The target is acyl carrier protein from Alphaproteobacteria.

Target sequence: MDKASVTQELTEIFEDVMDLDEVTLEDGTTANDIEEWDSLSHVRLIIAIERHYGIKFSNAEIESLKQFGDIVALVLTKAA

Starting antibody Fv, numbered sequentially along its heavy (H:) and light (L:) chains: VH: QVQLLESGGGLVQPGRSLRLSCAASGFTLSKSSMHWVRQPPGKGLEWVSGSSRSANNIVYADSVKGRFTISRDSAKNSLHLQMNSLRVEDTALYYCAKYLTMITPDLQRLAYFEIWGQGTMVTVSS VL: AIRMTQSPSSLSASVGDRVTITCRASQSVGKILNWYQQKPGKAPNLLIYAASILHSGVPSRFSGSGSGTDFTLTISSLQPEDFATYYCQQGYRSPLTFGGGTKVEIK

This is the structural model for those sequences.
């Protein structure tokens, strides 16, 4: 799997969870940038990502996520 | 070709029900925000109801709350409006419309009606 | 609900005239303000979104401006095909609301 395909898949998951028709997400995009991305929807986002890739994130891994690019990098590591 | 086609309008008596349908072609309706907007003859546009992409967020104009129900049929790629307890003031041309909500790379929020159908006429009269 | 007040409700102008239509919101809508054109017997068409951005295929004689509560649609040189009713619409908060419309008649 490459970064481009994971970014596209994560963007689609993000749009579904946040109920947005189109979003352009960059590596530096944070929850502060997007009103729909709050503590509750973050939990739903993590669960949706785990289901899509068949993976589990540890508490330490979840706490390390500061921006969208961190999620992409973590998925590339754990789903490889 | 992206299109929306409404149907199900007609002449009905006050207090009766009518079900409107909107067939979408050229795009997947289940991935879009979809709305009903009406226009009484010779008057302006009035928003009626909207369903977000996930259908987790369904909203109604106060004038139709409790009487109208918006819904989707993913198998038929269609949007519906069940209109109960119809009143004379519900007389209008009813448009189905695709609504776009977007956040751009520079974090600008956009929200507008991108595609409209041709409308189906509902007349409520004794 | 955010009330949208359009002015004027109608106007008559000659081909080549500059036409200005205003729209006022009862509370701030930021830049989430759209303009639609509706010709007789037809569905509305998007002209301008985000207060000032022309939709694809819209002639450059159309322009929009404003932010917050006060918005303007301008047609710099009116053409015969611009005979229509124009509506502003806020997308900032549900319930979504339209202005009352401005009918433009060409002499």
């Amino acid at each position: 799997m490459d970064k481009a395909s994971v970014t596209q898949e994560l963007t689609e998951i993000f749009e579904d969870v946040m109920d947005l028709d189109e979003v352009t997400l960059e590596d530096g995009t944070t929850a502060n940038d997007i009103e729909e991305w709050d503590s509750l929807s973050h939990v739903r986002l993590i669960i949706a990502i785990e289901r899509h890739y068949g993976i589990k994130f540890s508490n330490a891994e979840i706490e390390s996520l500061k921006q969208f690019g961190d999620i992409v990098a973590l998925v590339l590591t754990k789903a490889a | 070709q992206v299109q929306l086609l409404e149907s199900g309008g007609g002449l009905v008596q006050p207090g009766r029900s009518l079900r409107l349908s909107c067939a979408a072609s050229g795009f997947t309706l289940s991935k879009s925000s979809m709305h009903w907007v009406r226009q009484p003859p010779g008057k302006g546009l009035e928003w009626v109801s909207g369903s977000s992409r996930s259908a987790n967020n369904i909203v109604y104009a106060d004038s139709v709350k409790g009487r109208f129900t918006i819904s989707r049929d993913s198998a038929k790629n269609s949007l519906h409006l069940q209109m109960n307890s119809l009143r004379v003031e519900d007389t209008a041309l009813y448009y189905c419309a695709k609504y776009l909500t977007m956040i751009t790379p520079d974090l600008q929020r956009l929200a507008y009606f991108e595609i409209w159908g041709q409308g189906t006429m509902v007349t409520v009269s004794s | 609900a955010i009330r949208m007040t359009q002015s004027p409700s109608s106007l008559s102008a000659s081909v080549g005239d500059r036409v200005t239509i205003t729209c006022r919101a009862s509370q701030s809508v930021g830049k989430i303000l759209n303009w639609y054109q509706q010709k007789p017997g037809k569905a509305p068409n998007l002209l301008i979104y985000a207060a000032s951005i022309l939709h694809s295929g819209v002639p450059s004689r159309f322009s929009g401006s404003g932010s917050g509560t006060d918005f303007t649609l301008t047609i710099s040189s009116l053409q015969p095909e611009d005979f229509a009713t124009y509506y502003c619409q806020q997308g900032y908060r549900s319930p979504l609301t339209f202005g009352g419309g401005t009918k433009v008649e060409i002499k």

Every structure and binding outcome here is a computed prediction, untested by experiment.

The model suggests that H:Ser54→Ala with H:Asn57→Arg leaves affinity lower than in the starting design, the first incumbent. In CDR-H2, H:Ser54 hydrogen-bonds to target Asp19 through both side chain and backbone, while H:Asn57 only grazes that residue. Alanine lacks the hydroxyl, and arginine adds considerable bulk. The candidate has no reliable pose, so the cost cannot be traced to either mutation.

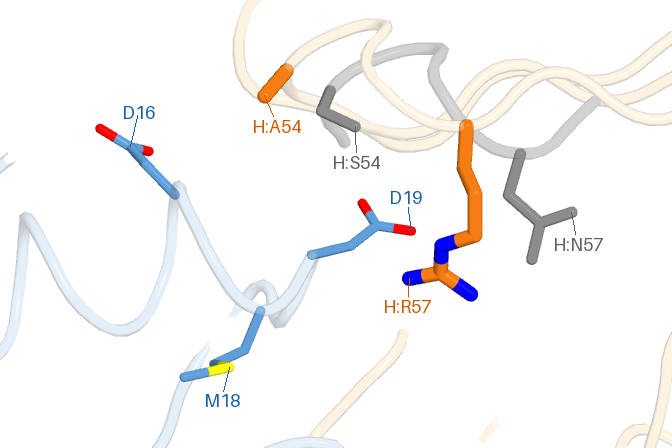
H:Ser54→Ala and H:Asn57→Arg beside target Asp16, Met18 and Asp19, with old side chains gray, new ones orange and target residues blue. Dashes in these pictures mark polar contacts in a single prediction; the discussion ignores those that don't recur across predictions.

Introducing H:Tyr99→Phe and H:Ile103→Leu into CDR-H3 should make binding little different. Either aromatic ring at H:99 only brushes target Asp21. Leucine at H:103 keeps the backbone hydrogen bond with target Glu22 but loses the one with Thr24, and it rests against Val23 and Ile34 instead of Leu20 and Ile34. This hydrophobic patch seems to accept either isomer. The incumbent stays.

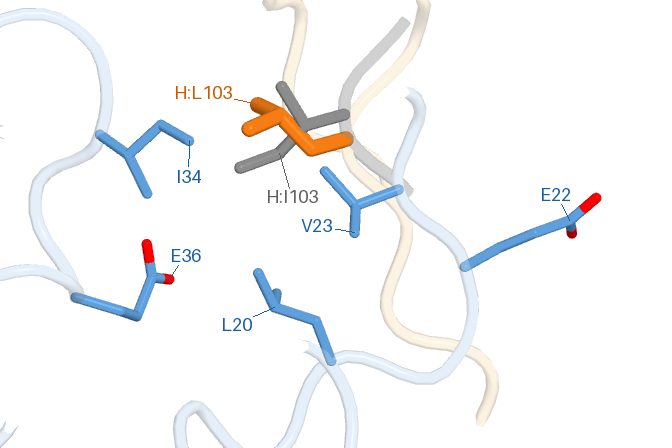
H:Ile103→Leu among target Leu20, Glu22, Val23 and Ile34.

The candidate with H:Arg53→Ser and H:Tyr99→Val is predicted to engage the target far less strongly than the incumbent. H:Arg53, in CDR-H2, forms a salt bridge with target Asp16 and hydrogen-bonds to the backbone of Leu20 and Asp21. Serine has neither the reach nor the charge for that role. This is a plausible reason why no convincing pose emerges, although losing the ring at H:99 may also matter.

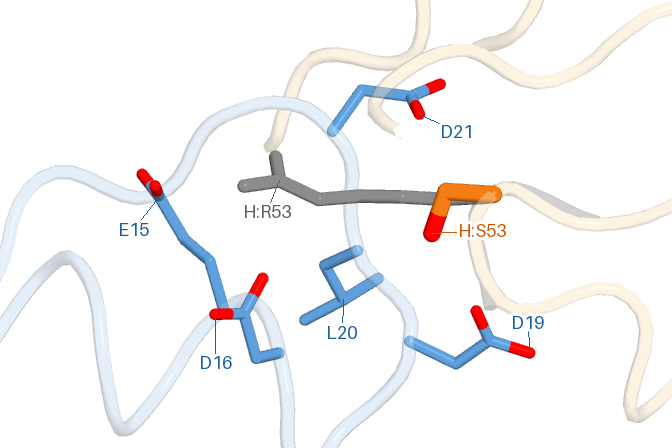
H:Arg53→Ser, laid onto the incumbent's pose, near target Asp16, Leu20 and Asp21.

Following H:Ser54→Val and H:Pro105→Asn, the target is expected to be bound better than by the incumbent. Valine gives up the side-chain hydrogen bond to target Asp19, but keeps the backbone one and packs against Asp16 and Asp19. In CDR-H3, asparagine preserves proline's contact with target Thr24 and extends to Glu26, where its amide makes a hydrogen bond.

Nearby, H:Ser33 and H:Asn56 gain hydrogen bonds to target Asp21 and Asp19, respectively, while H:Ile103 loses contact with Ile34. The benefit could come from either mutation, and both are carried forward.

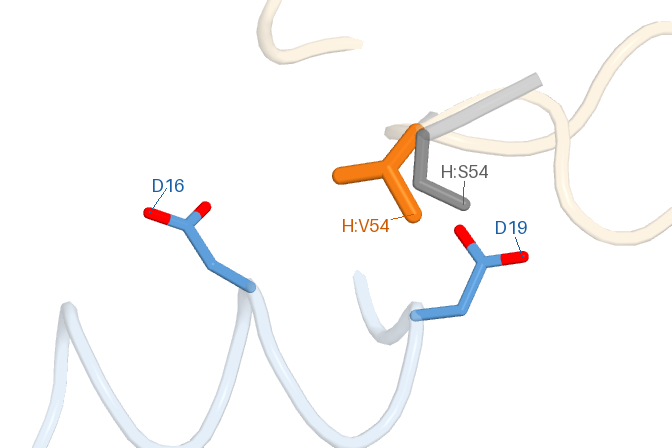
H:Ser54→Val next to target Asp16 and Asp19.

With H:Ser33→Arg, H:Ser52→Gly, H:Val54→Asn and H:Asn56→Asp, computed affinity falls sharply, and no pose can be trusted. In the incumbent, H:Ser33 of CDR-H1 hydrogen-bonds to target Asp21, and the other three residues all contact Asp19. Glycine removes a hydroxyl there, and aspartate brings a like charge. Arginine complements an acidic surface in principle, but may be too large for a place that serine fills.

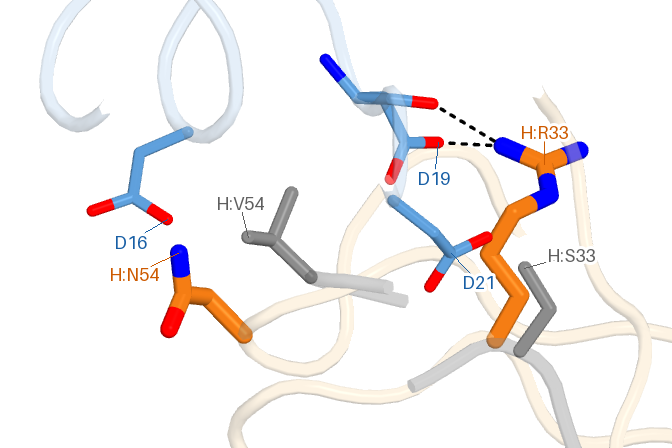
H:Ser33→Arg and H:Val54→Asn near target Asp16, Asp19 and Asp21.

In terms of predicted binding, H:Ala55→Ile with H:Arg109→His makes the binder far inferior to the incumbent. H:Ala55 lies at the fringe of target Asp19, whereas H:Arg109 in CDR-H3 forms a salt bridge with Glu36. Histidine is shorter and mostly uncharged at neutral pH, so it is a poor substitute in an ion pair. Without a dependable pose, crowding by the isoleucine cannot be excluded.

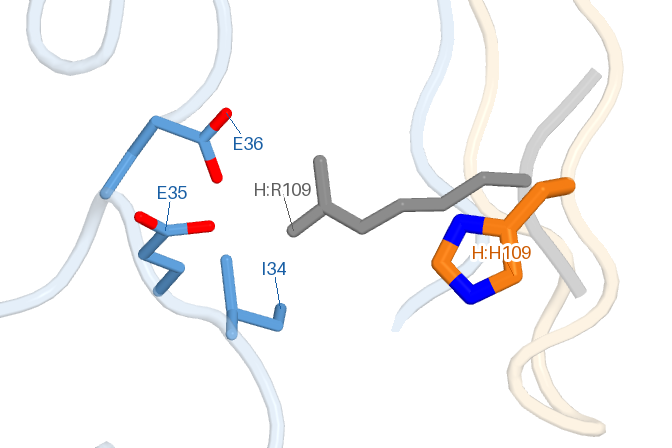
H:Arg109→His, placed on the incumbent's pose, near target Ile34, Glu35 and Glu36.

The model suggests that H:Arg53→Gln, H:Val54→Ile, H:Thr101→Ser and H:Asn105→Asp together leave affinity much lower than before. H:Arg53 pairs with both target Glu15 and Asp16 in the incumbent, which neutral glutamine cannot do. Aspartate at H:105 would put a negative charge beside target Glu26. The other mutations are milder, altering the side chains that meet target Asp19 and Asp21. Poorer charge matching is a reasonable inference, but there is no settled pose to check it against.

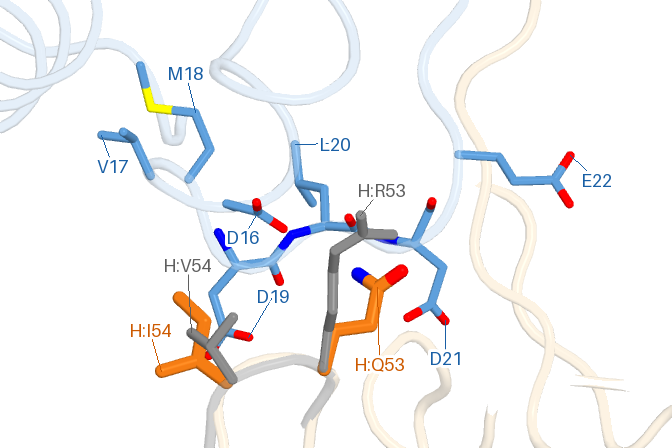
H:Arg53→Gln and H:Val54→Ile, overlaid on the incumbent's pose, along target Asp16 through Glu22.

Adding H:Met102→Lys and H:Asn105→Ala to the binder should make binding much tighter. Methionine at H:102, in CDR-H3, simply lies against target Glu22. Lysine keeps that packing with its long aliphatic stem and adds a salt bridge with its charged tip. Alanine at H:105 still touches target Thr24 and Glu26, so asparagine's hydrogen bond appears dispensable. The new ion pair is the likeliest source of the gain, though it is not tested alone. This candidate becomes the incumbent.

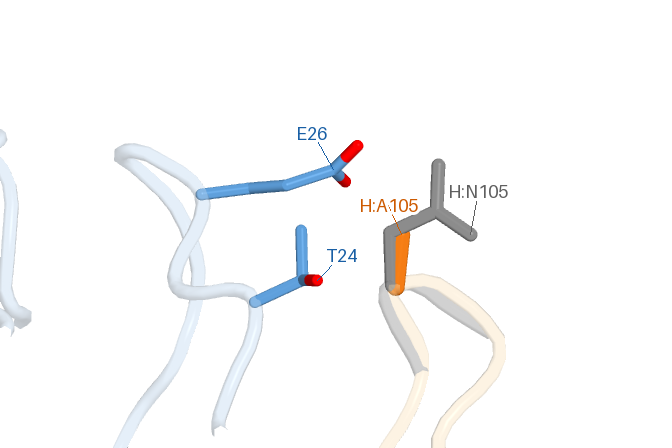
H:Asn105→Ala beside target Thr24 and Glu26.

The variant carrying H:Ser32→Asn, H:Ser52→Gly, H:Val54→Thr and H:Leu100→Ile engages the target far more weakly than the incumbent in the prediction. Glycine loses the hydrogen bond from H:Ser52 to target Asp19, threonine makes only glancing contact with Asp16 and Asp19, and H:Asn56 stops packing on Asp19. In CDR-H3, isoleucine gives up leucine's contact with target Glu22. H:32 remains marginal. The loosened hold around Asp19 probably contributes to the loss.

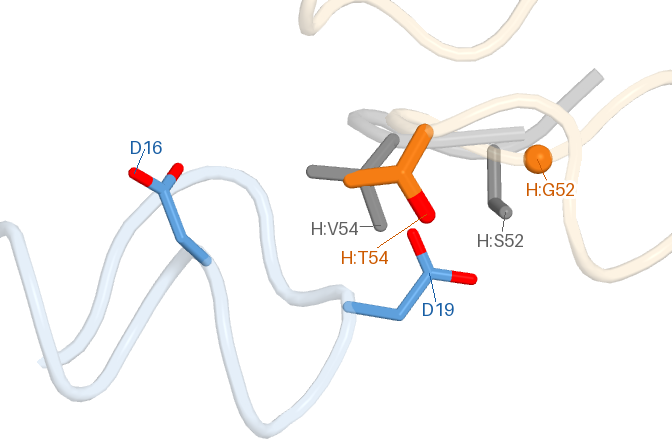
H:Val54→Thr and H:Ser52→Gly near target Asp16 and Asp19.

Following H:Leu100→Ile and H:Thr101→Ile, the target is expected to be bound far worse than by the incumbent. Isoleucine at H:100 again fails to pack against target Glu22, perhaps because it branches closer to the backbone than leucine. At H:101, isoleucine trades threonine's side-chain hydrogen bonds to target Asp21 for packing on Leu20, while backbone bonding to Asp21 and Glu22 persists. Farther away, H:Lys31 loses a salt bridge to target Glu12, and H:Ser33 a hydrogen bond to Asp21. This pair alone cannot show which mutation is costly.

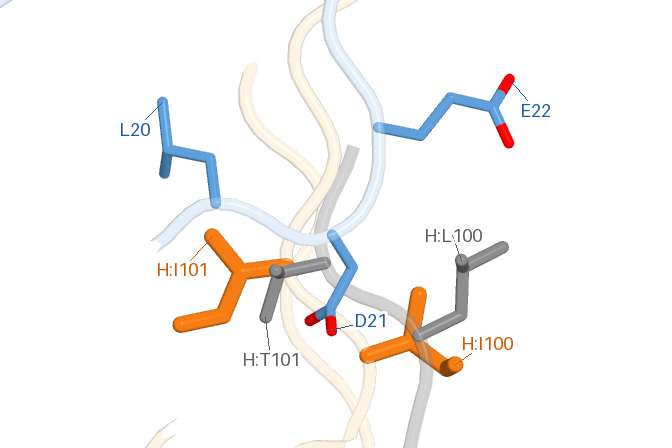
H:Thr101→Ile and H:Leu100→Ile alongside target Leu20, Asp21 and Glu22.

When the binder is modified by H:Ser32→Tyr, H:Arg53→Leu, H:Asn56→His and H:Leu100→Asn, its computed affinity drops steeply. Leucine at H:53 can form no salt bridge to target Glu15 or Asp16. The other mutations put rings where smaller residues sit near target Asp21 and Asp19, and replace the hydrophobic side chain against Glu22. No credible pose results, and the missing arginine is only one of several possible causes.

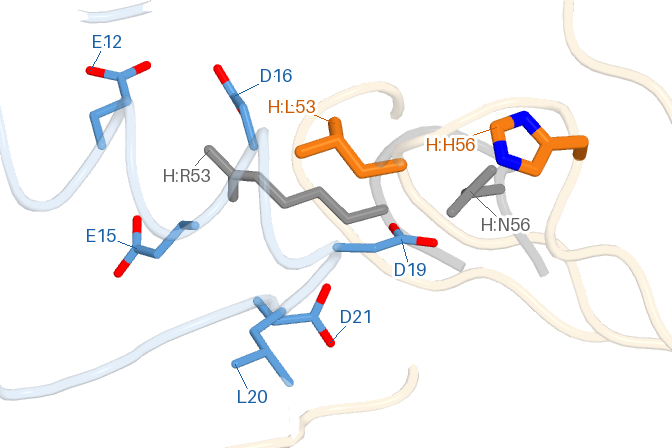
H:Arg53→Leu and H:Asn56→His, mapped onto the incumbent's pose, near target Glu15, Asp16, Asp19 and Asp21.

For binding the target, H:Val54→Ser, H:Thr101→Ile, H:Ala111→Asn and L:Ser94→Thr are predicted to make the binder superior to the incumbent. Serine restores the original side-chain hydrogen bond to target Asp19. Isoleucine at H:101 bonds to target Asp21 and Glu22 through its backbone alone. H:Arg53 gives up target Glu15 but hydrogen-bonds to the backbone of Leu20, and H:Ile103 regains Ile34. Neither H:111 in CDR-H3 nor L:94 in CDR-L3 makes steady contact, so any effect of theirs is unexplained.

All four mutations are carried forward. Threonine's hydroxyl is evidently not essential here, which points to H:Leu100→Ile as the likelier liability in the earlier pair.

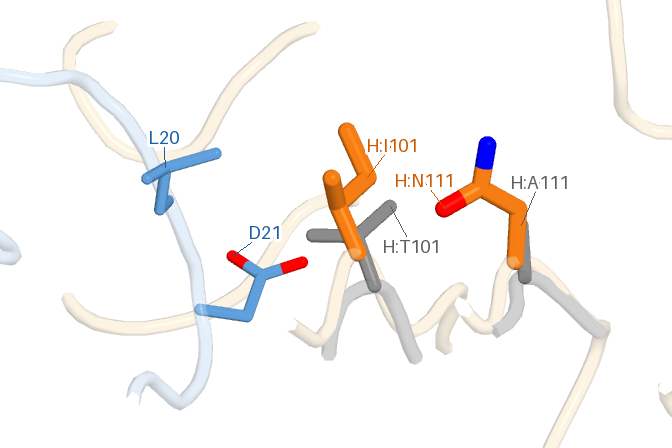
H:Thr101→Ile and H:Ala111→Asn, shown with target Leu20 and Asp21.

The model suggests that H:Tyr99→Leu with H:Arg109→Leu leaves affinity far below the incumbent's, with no well-defined pose. Leucine at H:109 offers target Glu36 no countercharge, a shortcoming it largely shares with histidine. H:Tyr99 has little contact with the target, but its ring might support the shape of CDR-H3, so that mutation may contribute too.

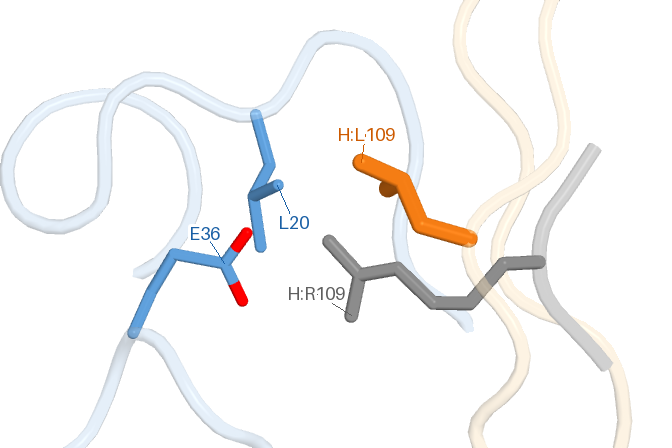
H:Arg109→Leu, set onto the incumbent's pose, near target Leu20 and Glu36.

Introducing H:Lys31→Arg, H:Ser33→Tyr, H:Ile101→Leu and H:Thr104→Asn should make binding much weaker. Arginine at H:31, in CDR-H1, pairs with target Asp16 in place of Glu12. Tyrosine loses serine's hydrogen bonds to target Asp21, and leucine at H:101 loses the backbone bond with Glu22. H:104 only skims target Thr24 either way. H:Arg53 also lets go of the Asp21 backbone, suggesting that this small target loop is less well seated.

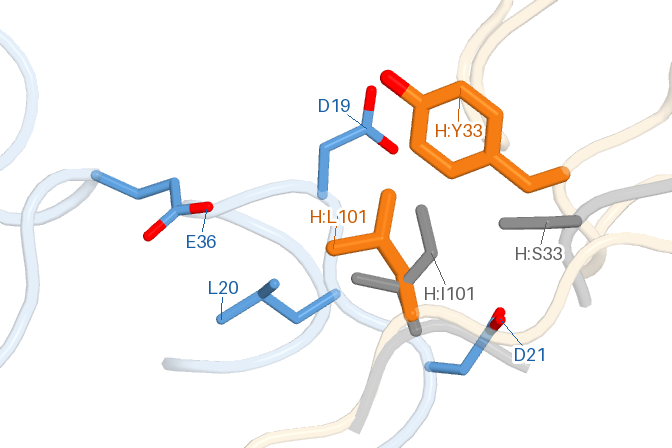
H:Ile101→Leu and H:Ser33→Tyr near target Asp19, Leu20 and Asp21.

The H:Arg53→Leu, H:Tyr99→Phe candidate is modelled as engaging the target much less strongly than the incumbent. Leucine still packs against target Asp19, but the salt bridge to Asp16 and the hydrogen bonds to the Leu20 and Asp21 backbone vanish. H:Ser33 also loses its bonds to Asp21, and a new salt bridge from H:Lys98 to that residue does not make up the difference. Phenylalanine at H:99 was tolerated in an earlier candidate, so this is the clearest evidence that H:53 needs arginine's charge and hydrogen-bond donors.

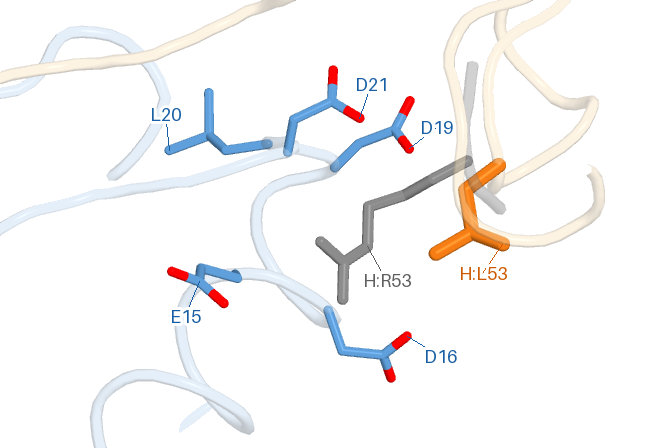
H:Arg53→Leu facing target Asp16, Asp19, Leu20 and Asp21.

Following H:Lys102→Leu and H:Arg109→Tyr, the target is expected to be bound far worse than by the incumbent. These mutations remove the positive partners of target Glu22 and Glu36, and the model cannot place the binder with confidence. Hydrophobic or aromatic bulk apparently does not replace charge against these carboxylates.

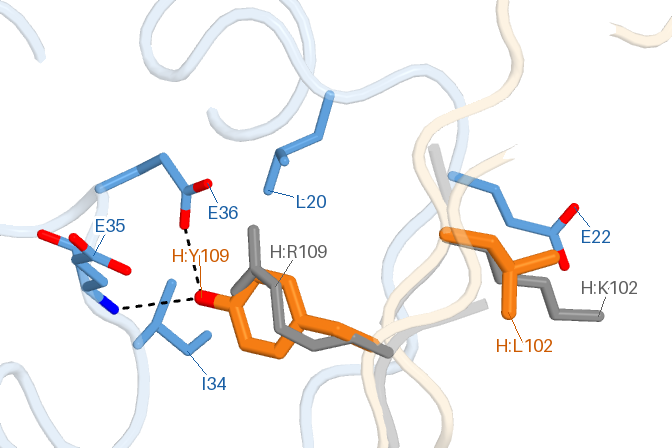
H:Arg109→Tyr and H:Lys102→Leu near target Glu22, Ile34 and Glu36.

With H:Lys31→Ser, H:Ser32→Asp, H:Ile103→Thr and H:Leu107→Asp, predicted affinity falls a long way. Serine cannot keep the salt bridge to target Glu12, and threonine offers less hydrophobic surface to Leu20 and Ile34. The new aspartates would lie near target Asp21 and, in place of the leucine in CDR-H3, against Asp33. Repulsion and poorer packing are both plausible, but the pose is too uncertain to separate them.

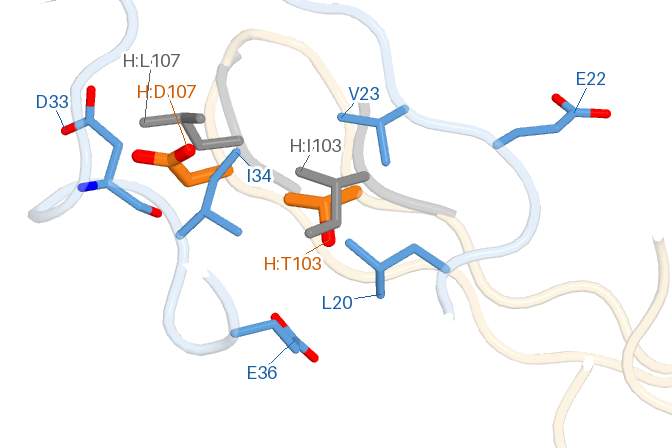
H:Ile103→Thr and H:Leu107→Asp, superimposed on the incumbent's pose, near target Leu20, Asp33 and Ile34.

In terms of binding, H:Thr28→Asn with L:Arg93→Glu presumably leaves the binder on par with the incumbent, according to the model. Neither position, in CDR-H1 and CDR-L3 respectively, contacts the target steadily before or after. Even a charge reversal seems tolerated away from the interface. The incumbent stays.

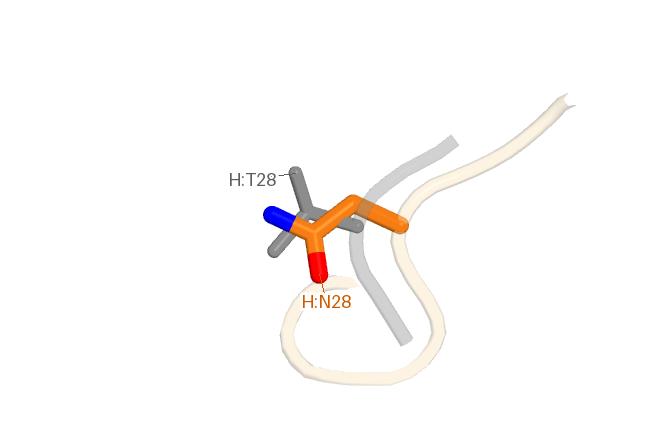
H:Thr28→Asn, with no target residue close enough to be drawn.

The best design overall is this incumbent, which has a confidently modelled interface and is predicted to bind far better than the start. It carries H:Thr101→Ile, H:Met102→Lys, H:Pro105→Ala, H:Ala111→Asn and L:Ser94→Thr, with H:54 back at its original serine.

Final sequence: VH: QVQLLESGGGLVQPGRSLRLSCAASGFTLSKSSMHWVRQPPGKGLEWVSGSSRSANNIVYADSVKGRFTISRDSAKNSLHLQMNSLRVEDTALYYCAKYLIKITADLQRLNYFEIWGQGTMVTVSS VL: AIRMTQSPSSLSASVGDRVTITCRASQSVGKILNWYQQKPGKAPNLLIYAASILHSGVPSRFSGSGSGTDFTLTISSLQPEDFATYYCQQGYRTPLTFGGGTKVEIK

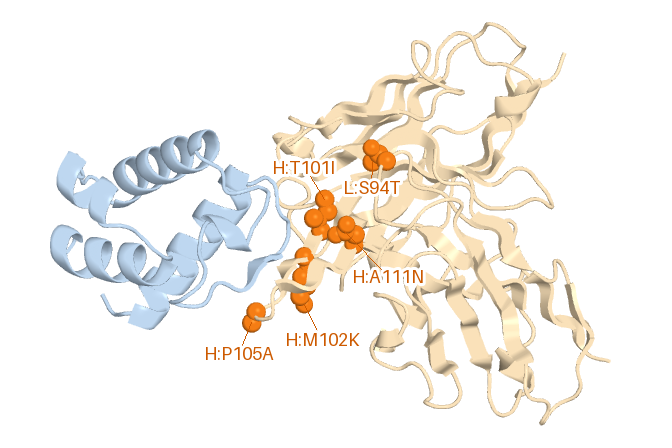
The whole final complex, with the target pale blue, the binder pale orange and side chains that differ from the start as orange spheres.

The predictions favor a heavy chain that meets this acidic target with long, positively charged side chains: H:Arg53 for target Asp16, H:Lys102 for Glu22, H:Arg109 for Glu36 and H:Lys31 for Glu12. Every candidate that replaces either arginine fares far worse, though always alongside other mutations.

Around target Asp19 and Asp21, they favor small hydrogen-bonding serines at H:33, H:52 and H:54, with valine also workable at H:54. In CDR-H3, they favor leucine at H:100, isoleucine or threonine at H:101, and isoleucine or leucine at H:103, so that the loop pairs with the target's backbone around Glu22 and covers the hydrophobic patch at Ile34. Alanine suffices at H:105, and leucine at H:107 rests against target Asp33.

The changes to avoid, on these predictions, are neutralizing the salt-bridge partners, putting bulky residues at H:33, swapping H:Leu100 for isoleucine, and placing acidic side chains next to the target's own carboxylates.